# Side-chain swaps in a minibinder against HmoA

The target is the heme-degrading monooxygenase HmoA from Pseudonocardiaceae.

Target sequence: MDQNAGQDDGVTFINIFEIAREDVETFKVGWQQLAAIMAAAAGFRGAQLHEAVNDEARFQLVNIARWDSEQAWRDASTNPAMREAATRFGSDPSAPRPAQFPGLYRPTVAFTPES

Starting binder sequence: EEELSEEEREERERERRTERLLDELERQLRELKREVYREATGSRAETRRRLRDAMQKRVRDFFKKHNLSGSLYTFFVQFTMVRLLQ

Folding the sequences together gives this model.
């Protein structure tokens, strides 16, 4: 029985934000605070926030993160120390709260040119 | 030993209040999930889309009502809400 397939490949966490262009820079500041908390999570491999190249895209920000496994992500999601750290974010009623479409993915089919 | 200043005590109380608010919101989301599945008559995919939309609206309204930070909102959506949707 092979239970390592997903863990060996890790999982990709993707969050997609429907956010107004004028809110993007403010959101990046808050995202960096969140990333600092994530950096301490066991099994976190890193994250990259991607910004649309112009204002035509419906989703102006996309976050792509890598985790060792779905279990590592789930453990972070229930870790009281991480939530406690997140509660220290200051109150900011003007901070953007964009619609978000998060999910966990596994690599599947791929294409690599000239290989 | 750590003696807390008055400012540190107030900060700790604010953090505890925020934790209680998040616990309450999580309870509301679990109840919402039970209601949506109890009344579901459509496909599984349709039911999950409706639940996701309802949860995110509840979370956004709750954060606005209690003046909670946008960074905490993103943390809550991407971890707690995703976990509850599974």
């Amino acid at each position: 029985m092979d239970q390592n397939a997903g863990q060996d490949d890790g999982v990709t966490f993707i969050n997609i934000f429907e956010i107004a262009r004028e809110d993007v820079e403010t959101f990046k500041v808050g995202w960096q605070q969140l990333a600092a908390i994530m950096a301490a999570a066991a099994g976190f491999r890193g994250a990259q926030l991607h910004e649309a190249v112009n204002d035509e895209a419906r989703f102006q920000l996309v976050n792509i993160a890598r985790w060792d496994s779905e279990q590592a992500w789930r453990d972070a999601s229930t870790n009281p120390a991480m939530r406690e750290a997140a509660t220290r974010f200051g109150s900011d009623p003007s901070a953007p709260r964009p619609a978000q479409f998060p999910g966990l993915y596994r690599p599947t089919v791929a294409f690599t040119p000239e290989s | 030993e750590e003696e807390l200043s008055e400012e540190e005590r107030e900060e700790r109380e604010r953090e505890r209040r925020t934790e209680r608010l998040l616990d309450e919101l999580e309870r509301q989301l679990r109840e919402l999930k039970r209601e949506v599945y109890r009344e579901a008559t459509g496909s599984r995919a349709e039911t999950r889309r409706r639940l996701r939309d309802a949860m995110q609206k509840r979370v956004r309204d709750f954060f606005k009502k209690h003046n909670l930070s946008g960074s905490l909102y993103t943390f809550f959506v991407q971890f707690t809400m995703v976990r509850l949707l599974q």

All structures and effects described here are computed predictions, and none has been measured in an experiment.

## 1. Y73→A/R83→H

Each design modifies the template, the best binder so far, which is initially the starting sequence. Binder Y73 rests on target R97, while binder R83 hydrogen-bonds to target S77 and touches T78.

Predicted binding for Y73→A/R83→H moves sharply downward. Histidine lies against target R74 and T78 without that hydrogen bond, and alanine only grazes target Q100. Either loss could contribute.

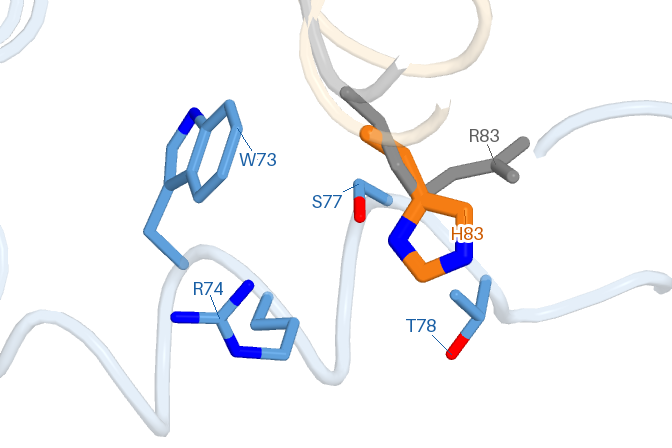
Binder R83→H beside target R74, S77 and T78, with the old side chain gray, the new one orange and target residues blue. The close-ups each come from a single predicted structure, whose polar contacts are dashed; some don't hold up in repeat predictions, and the text doesn't count them.

## 2. Y73→G/Q78→H

Both swaps lie in binder helix 3, where Y73 meets target R97 and Q78 meets target F13.

This binder is predicted to underperform the template by a wide margin. The pose shifts, histidine meets target Q100 and P102, and glycine makes little contact. Glycine removes the aromatic ring and may also loosen the helix.

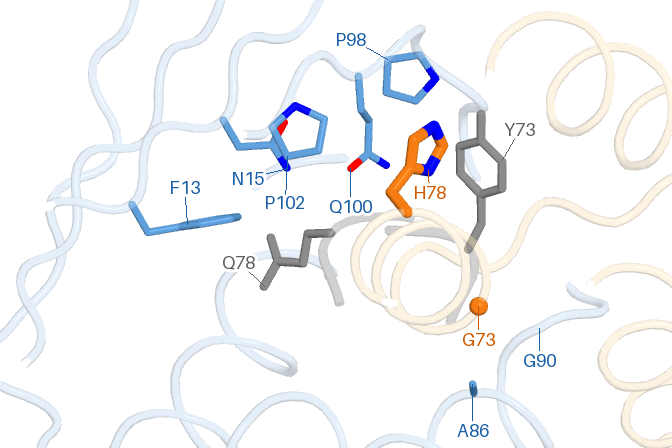
Binder Y73→G/Q78→H with target F13, A86, G90, Q100 and P102.

## 3. L72→A/F75→V

In helix 3, binder L72 covers target A86 and T87, and binder F75 nestles among target L34, M38, M82, R83 and A86.

With L72→A/F75→V, the binder is expected to rank far below the template. Valine reaches only target L34 and A86, and alanine scarcely reaches A86. The smaller side chains probably leave this largely nonpolar surface underfilled.

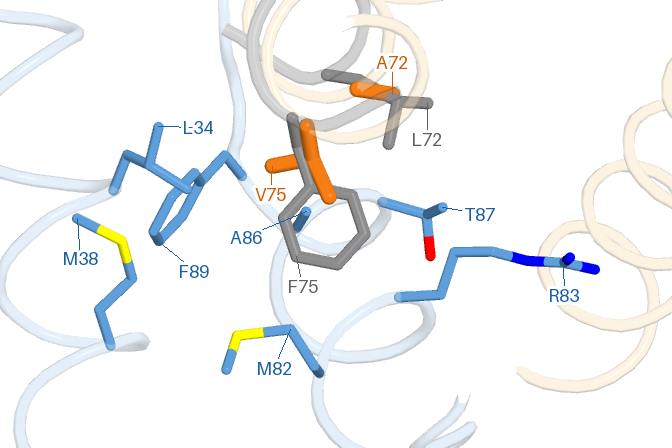
Binder L72→A/F75→V with target L34, M38, M82, A86 and T87.

## 4. D23→G/L68→Y

Binder D23, in helix 1, forms a salt bridge with target R83. The backbone of binder loop residue L68 hydrogen-bonds to target R97.

For this variant, predicted affinity falls relative to the template. Tyrosine keeps the backbone bond, but glycine cannot make the salt bridge, and binder L22 also leaves target R83. A looser hold on that arginine is a plausible cause.

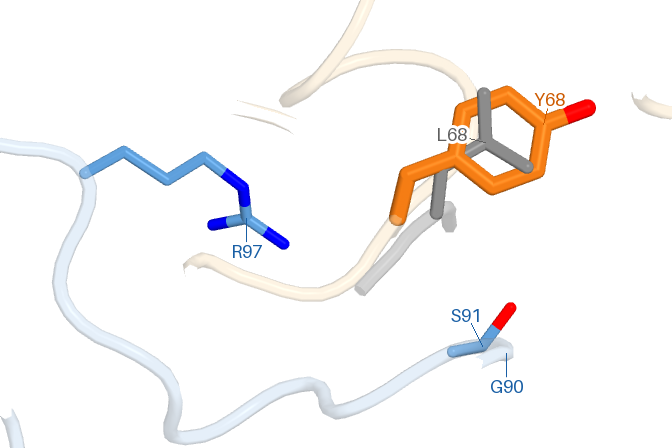
Binder L68→Y with target G90, S91 and R97.

## 5. F63→E/R83→N

Binder F63, in helix 2, only brushes target R97, whereas binder R83 engages target S77 and T78.

The computed direction for binding is steeply downward. Glutamate forms a salt bridge with target R97, and asparagine hydrogen-bonds to target R74 and S77. However, the pose shifts and binder Q56 loses its packing against target A99 and Q100. The new polar bonds apparently fail to compensate.

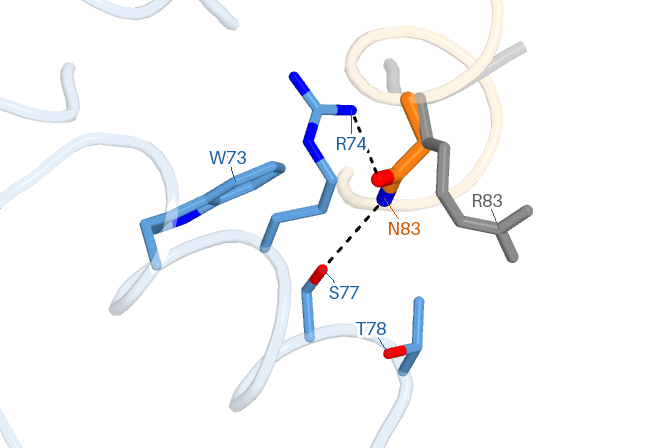
Binder R83→N with target R74, S77 and T78.

## 6. E26→F/F79→L

Binder E26, in helix 1, pairs with the charge of target R83. Binder F79, in helix 3, sits among target M38, W67, W73 and S77.

The binder bearing E26→F/F79→L greatly underperforms the template in the prediction. The salt bridge disappears, and leucine contacts target T78 instead of the tryptophan-lined pocket. Both charge pairing and aromatic packing may matter.

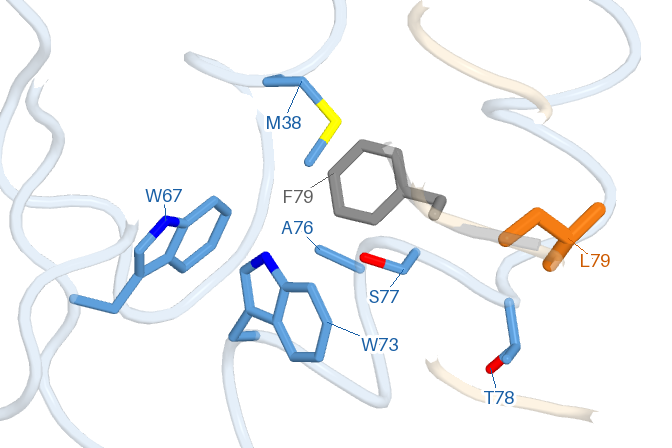
Binder F79→L with target M38, W67, W73, S77 and T78.

## 7. S71→H/F75→L

Binder S71, early in helix 3, touches target G30 and F89 and hydrogen-bonds to Q33. Binder F75 fills the patch around target M38 and M82.

With these swaps, the design likely ranks below the template in modelled binding. Histidine adds contacts with target L34 and A95 but drops the hydrogen bond, while leucine only skims its patch. Lost ring packing may be responsible, along with two lost salt bridges to target R83.

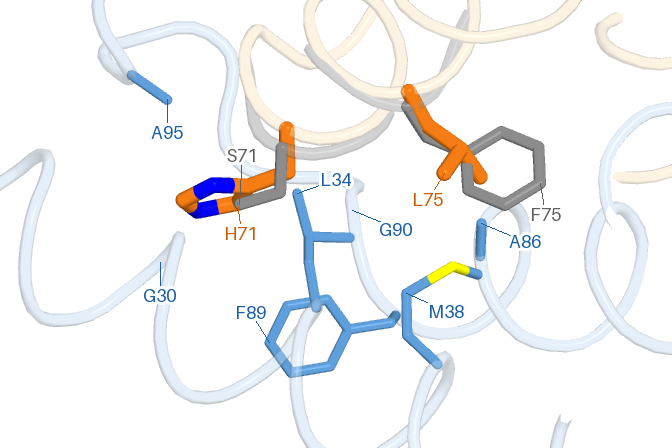
Binder S71→H/F75→L with target G30, L34, M38, F89 and A95.

## 8. D23→G/F79→W

Binder D23 pairs with target R83, and binder F79 occupies the pocket at target W67 and W73.

Computed affinity drops relative to the template. Glycine gives up the salt bridge, and tryptophan merely grazes target S77, T78 and R83. The larger ring seems not to fit the pocket, though its effect cannot be separated from glycine's.

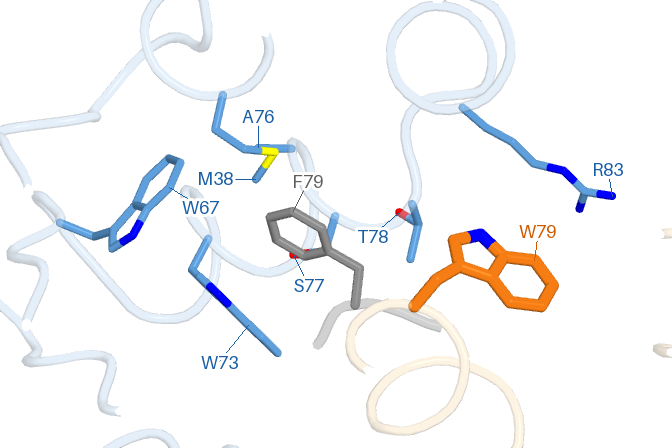
Binder F79→W with target W67, W73, S77, T78 and R83.

## 9. E19→L/R60→E

Binder E19, in helix 1, forms a salt bridge with target R83 and touches T87. Binder R60, in helix 2, hardly reaches target R97 and A99.

Predicted binding shows no clear movement either way. Leucine lies against target R83, E84 and T87, while the new glutamate has no lasting partner. Nonpolar packing may make up for the missing salt bridge. Neither swap is kept.

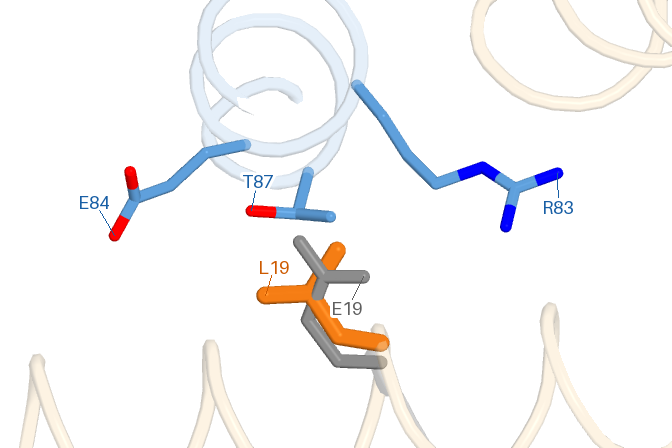
Binder E19→L with target R83, E84 and T87.

## 10. R52→Q/S71→V

Binder R52, in helix 2, has no stable target contact. Binder S71 sits by target G30 and F89, bonded to Q33.

The binder bearing R52→Q/S71→V is predicted to outperform the template. Valine trades the hydrogen bond for contact with target L34, and glutamine lightly brushes target Q100, F101 and P102. A compact nonpolar side chain probably suits the surroundings of position 71, although either swap could supply the gain. This design becomes the template.

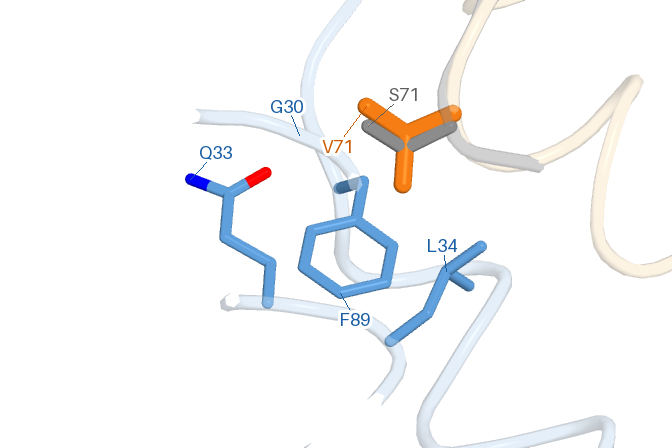
Binder S71→V with target G30, Q33, L34 and F89.

## 11. E19→L/V71→P

Binder E19 engages target R83 and T87, and binder V71 contacts target G30, L34 and F89.

With E19→L/V71→P, the binder is expected to rank alongside the template. Leucine again spreads over target R83, E84 and T87, while proline retains only target G30. Proline is also compact and nonpolar, and may be tolerated because it sits near the start of a helix. The template is unchanged.

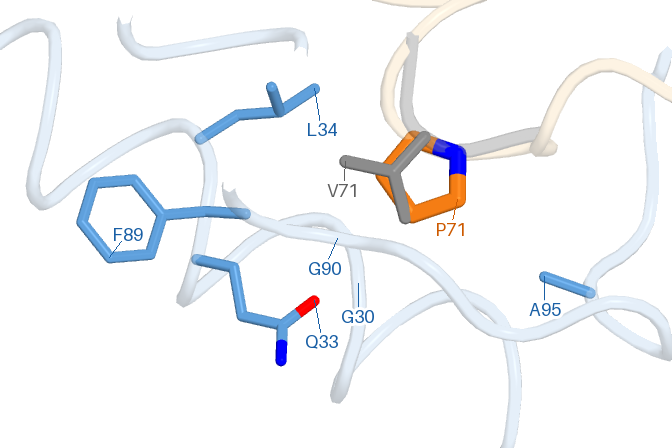
Binder V71→P with target G30, L34 and F89.

## 12. F75→L/F79→M

Binder F75 and F79 lie one turn apart and share target M38. The first also reaches target M82 and A86, among others, and the second target W67 and W73.

For this variant, modelled affinity falls below the template's. Leucine keeps only target L34 and M82, and methionine preserves most pocket contacts but loses target W67. Hydrophobicity alone seems insufficient, suggesting that ring shape matters.

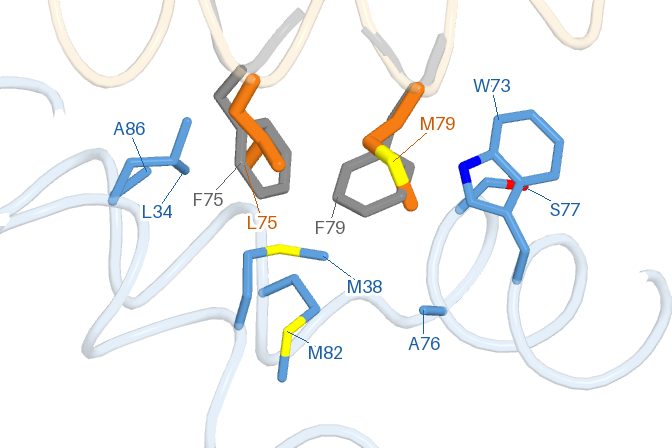
Binder F75→L/F79→M with target L34, M38, W73, S77 and M82.

## 13. F63→D/Q78→L

Binder F63 lies just within reach of target R97, and binder Q78 rests against target F13.

The predicted trend in binding is strongly downward. No reliable bound arrangement emerges, so contacts cannot explain the result. One possibility is that aspartate, a poor helix former, disturbs the binder's own fold.

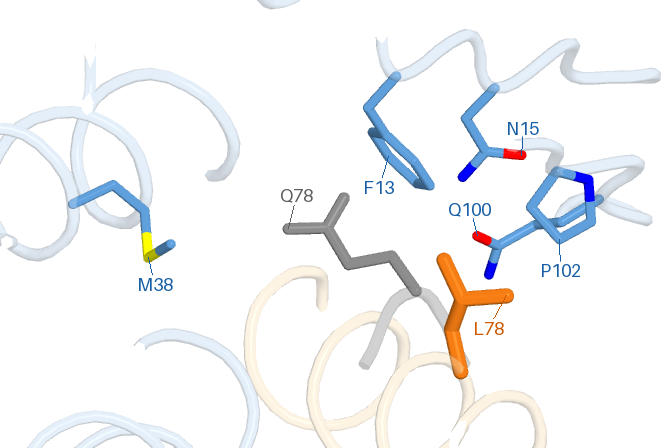
Binder Q78→L with target F13, N15, M38, Q100 and P102.

## 14. Q78→F/V82→I

Binder Q78 touches target F13, and binder V82, a turn farther along, touches target W73 and P102.

This binder is computed to underperform the template severely. Yet phenylalanine adds target M38, W67 and W73, and isoleucine adds target F13, while binder R83 loses its hydrogen bond to target S77. The extra bulk may crowd the pocket that binder F79 already uses, so more contact need not mean a better fit.

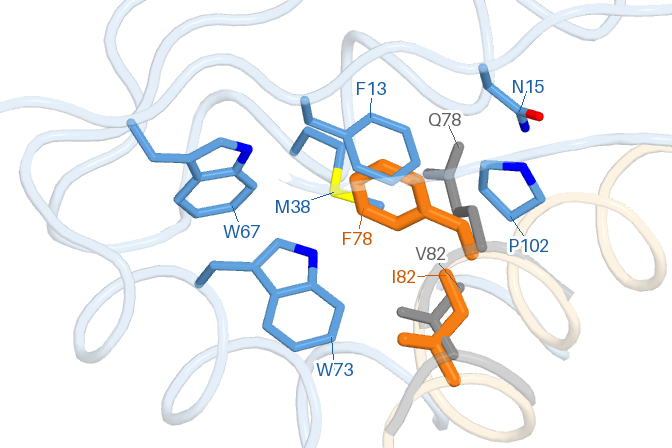
Binder Q78→F/V82→I with target F13, M38, W67, W73 and P102.

## 15. N67→D/L72→K

The backbone of binder loop residue N67 hydrogen-bonds to target S91. Binder L72 covers target A86 and T87.

With both swaps, the predicted rank is far below the template's. Aspartate loses the backbone bond, while lysine keeps leucine's partners and hydrogen-bonds to target T87. Partly burying a charge may be costly, and binder helix 1 also loses contacts with target R83 and T87.

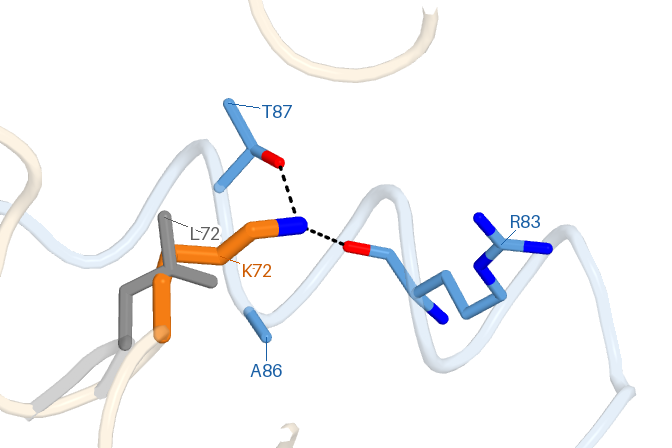
Binder L72→K with target R83, A86 and T87.

## 16. E15→I/F75→V

Binder E15, in helix 1, touches target R88 and lies near the like charge of target E84. Binder F75 spans the patch between target L34 and A86.

Expected affinity declines relative to the template. Isoleucine removes the like-charge pairing and contacts target T87 and R88, but valine holds only target A86. Any electrostatic relief is probably outweighed by losing the ring.

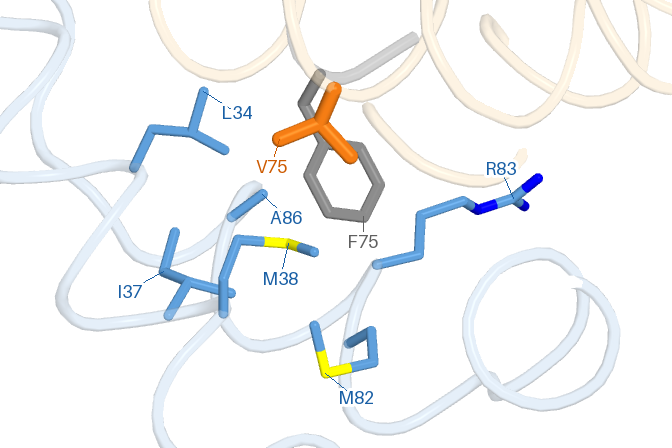
Binder F75→V with target L34, M38, M82, R83 and A86.

## 17. E11→Y/S69→R

Binder E11, in helix 1, grazes target R88, and binder loop residue S69 sits against target F89.

For E11→Y/S69→R, the direction of predicted binding is downward. Tyrosine remains peripheral, while arginine contacts target S91 in place of F89. A small side chain may fit this loop position better.

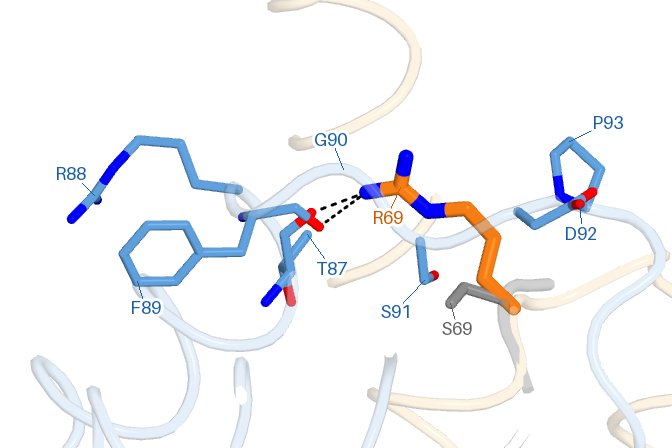
Binder S69→R with target F89, G90 and S91.

## 18. M55→L/Q56→N

In helix 2, binder M55 has no persistent target contact. Binder Q56 lies against target A99 and Q100 and hydrogen-bonds to the latter's backbone.

The binder bearing M55→L/Q56→N outperforms the template in predicted binding. Asparagine retains target A99 and the backbone bond, while leucine stays off the interface. Binder Y73 gains a bond to the backbone of target R97 and contact with P98, though binder T74 lets go of target Q100. The pair may subtly reseat the binder, but neither swap can be credited alone. Both enter the template.

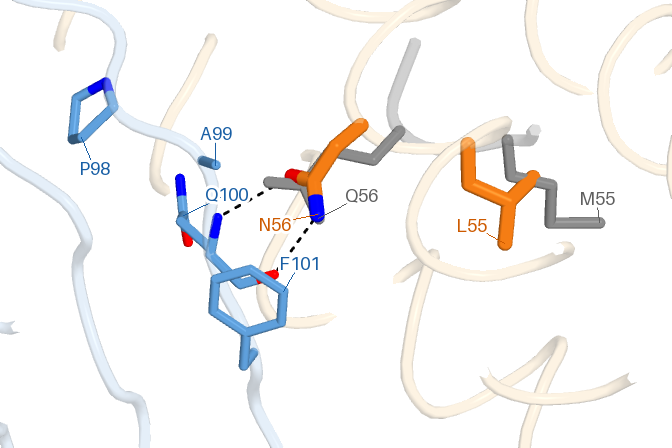
Binder M55→L/Q56→N with target P98, A99, Q100 and F101.

## 19. L72→M/T74→H

In helix 3, binder L72 meets target A86 and T87, and binder T74 meets target F17 and L34.

With L72→M/T74→H, the binder is predicted to rank below the template. Methionine keeps leucine's partners, but histidine contacts target F27 instead of threonine's. Binder V71 and R83 also lose packing, suggesting that the bulkier histidine may nudge the helix.

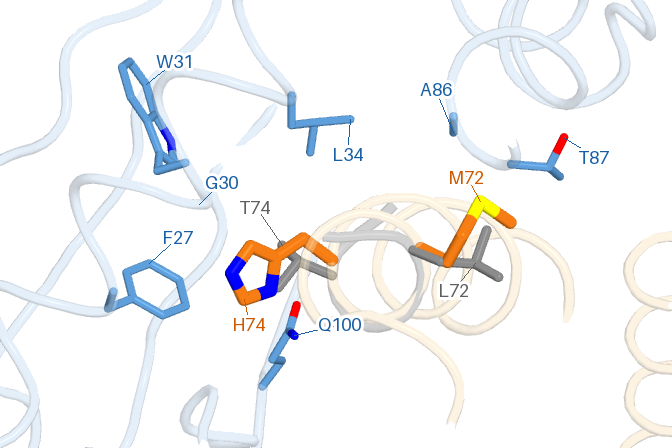
Binder L72→M/T74→H with target F27, L34, A86 and T87.

## What the predictions favor

Design 18 is the best overall, carrying R52→Q/M55→L/Q56→N/S71→V. Its predicted binding is far better than the starting binder's, and its interface is modelled with confidence.

Final sequence: EEELSEEEREERERERRTERLLDELERQLRELKREVYREATGSRAETRRRLQDALNKRVRDFFKKHNLSGVLYTFFVQFTMVRLLQ

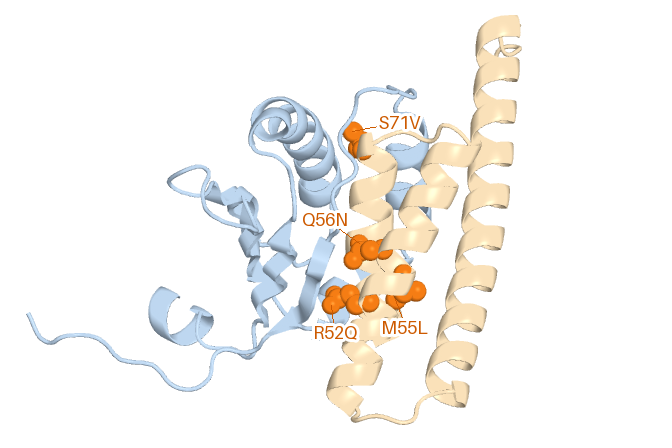
The final complex, with the target pale blue, the binder pale orange and side chains that differ from the start as orange spheres.

Because swaps come in pairs, preferences at single positions are inferences. The predictions favor an interface carried by binder helix 3, with phenylalanine at 75 against target L34, M38 and M82, and phenylalanine at 79 beside target W73. Around these, they favor a compact nonpolar residue at binder position 71, leucine at 72, tyrosine at 73, threonine at 74, glutamine at 78, valine at 82 and arginine at 83.

On the flanks, they favor acidic binder residues at 23 and 26 facing target R83, while position 19 tolerates leucine. Binder helix 2 does best with Q52, L55 and N56, the last bonded to the backbone of target Q100.

The predictions disfavor shrinking binder residues 72, 73 or 75, replacing F79 with either an aliphatic side chain or tryptophan, adding bulk at 69, 74 or 78, and placing a charge at 63 or 72.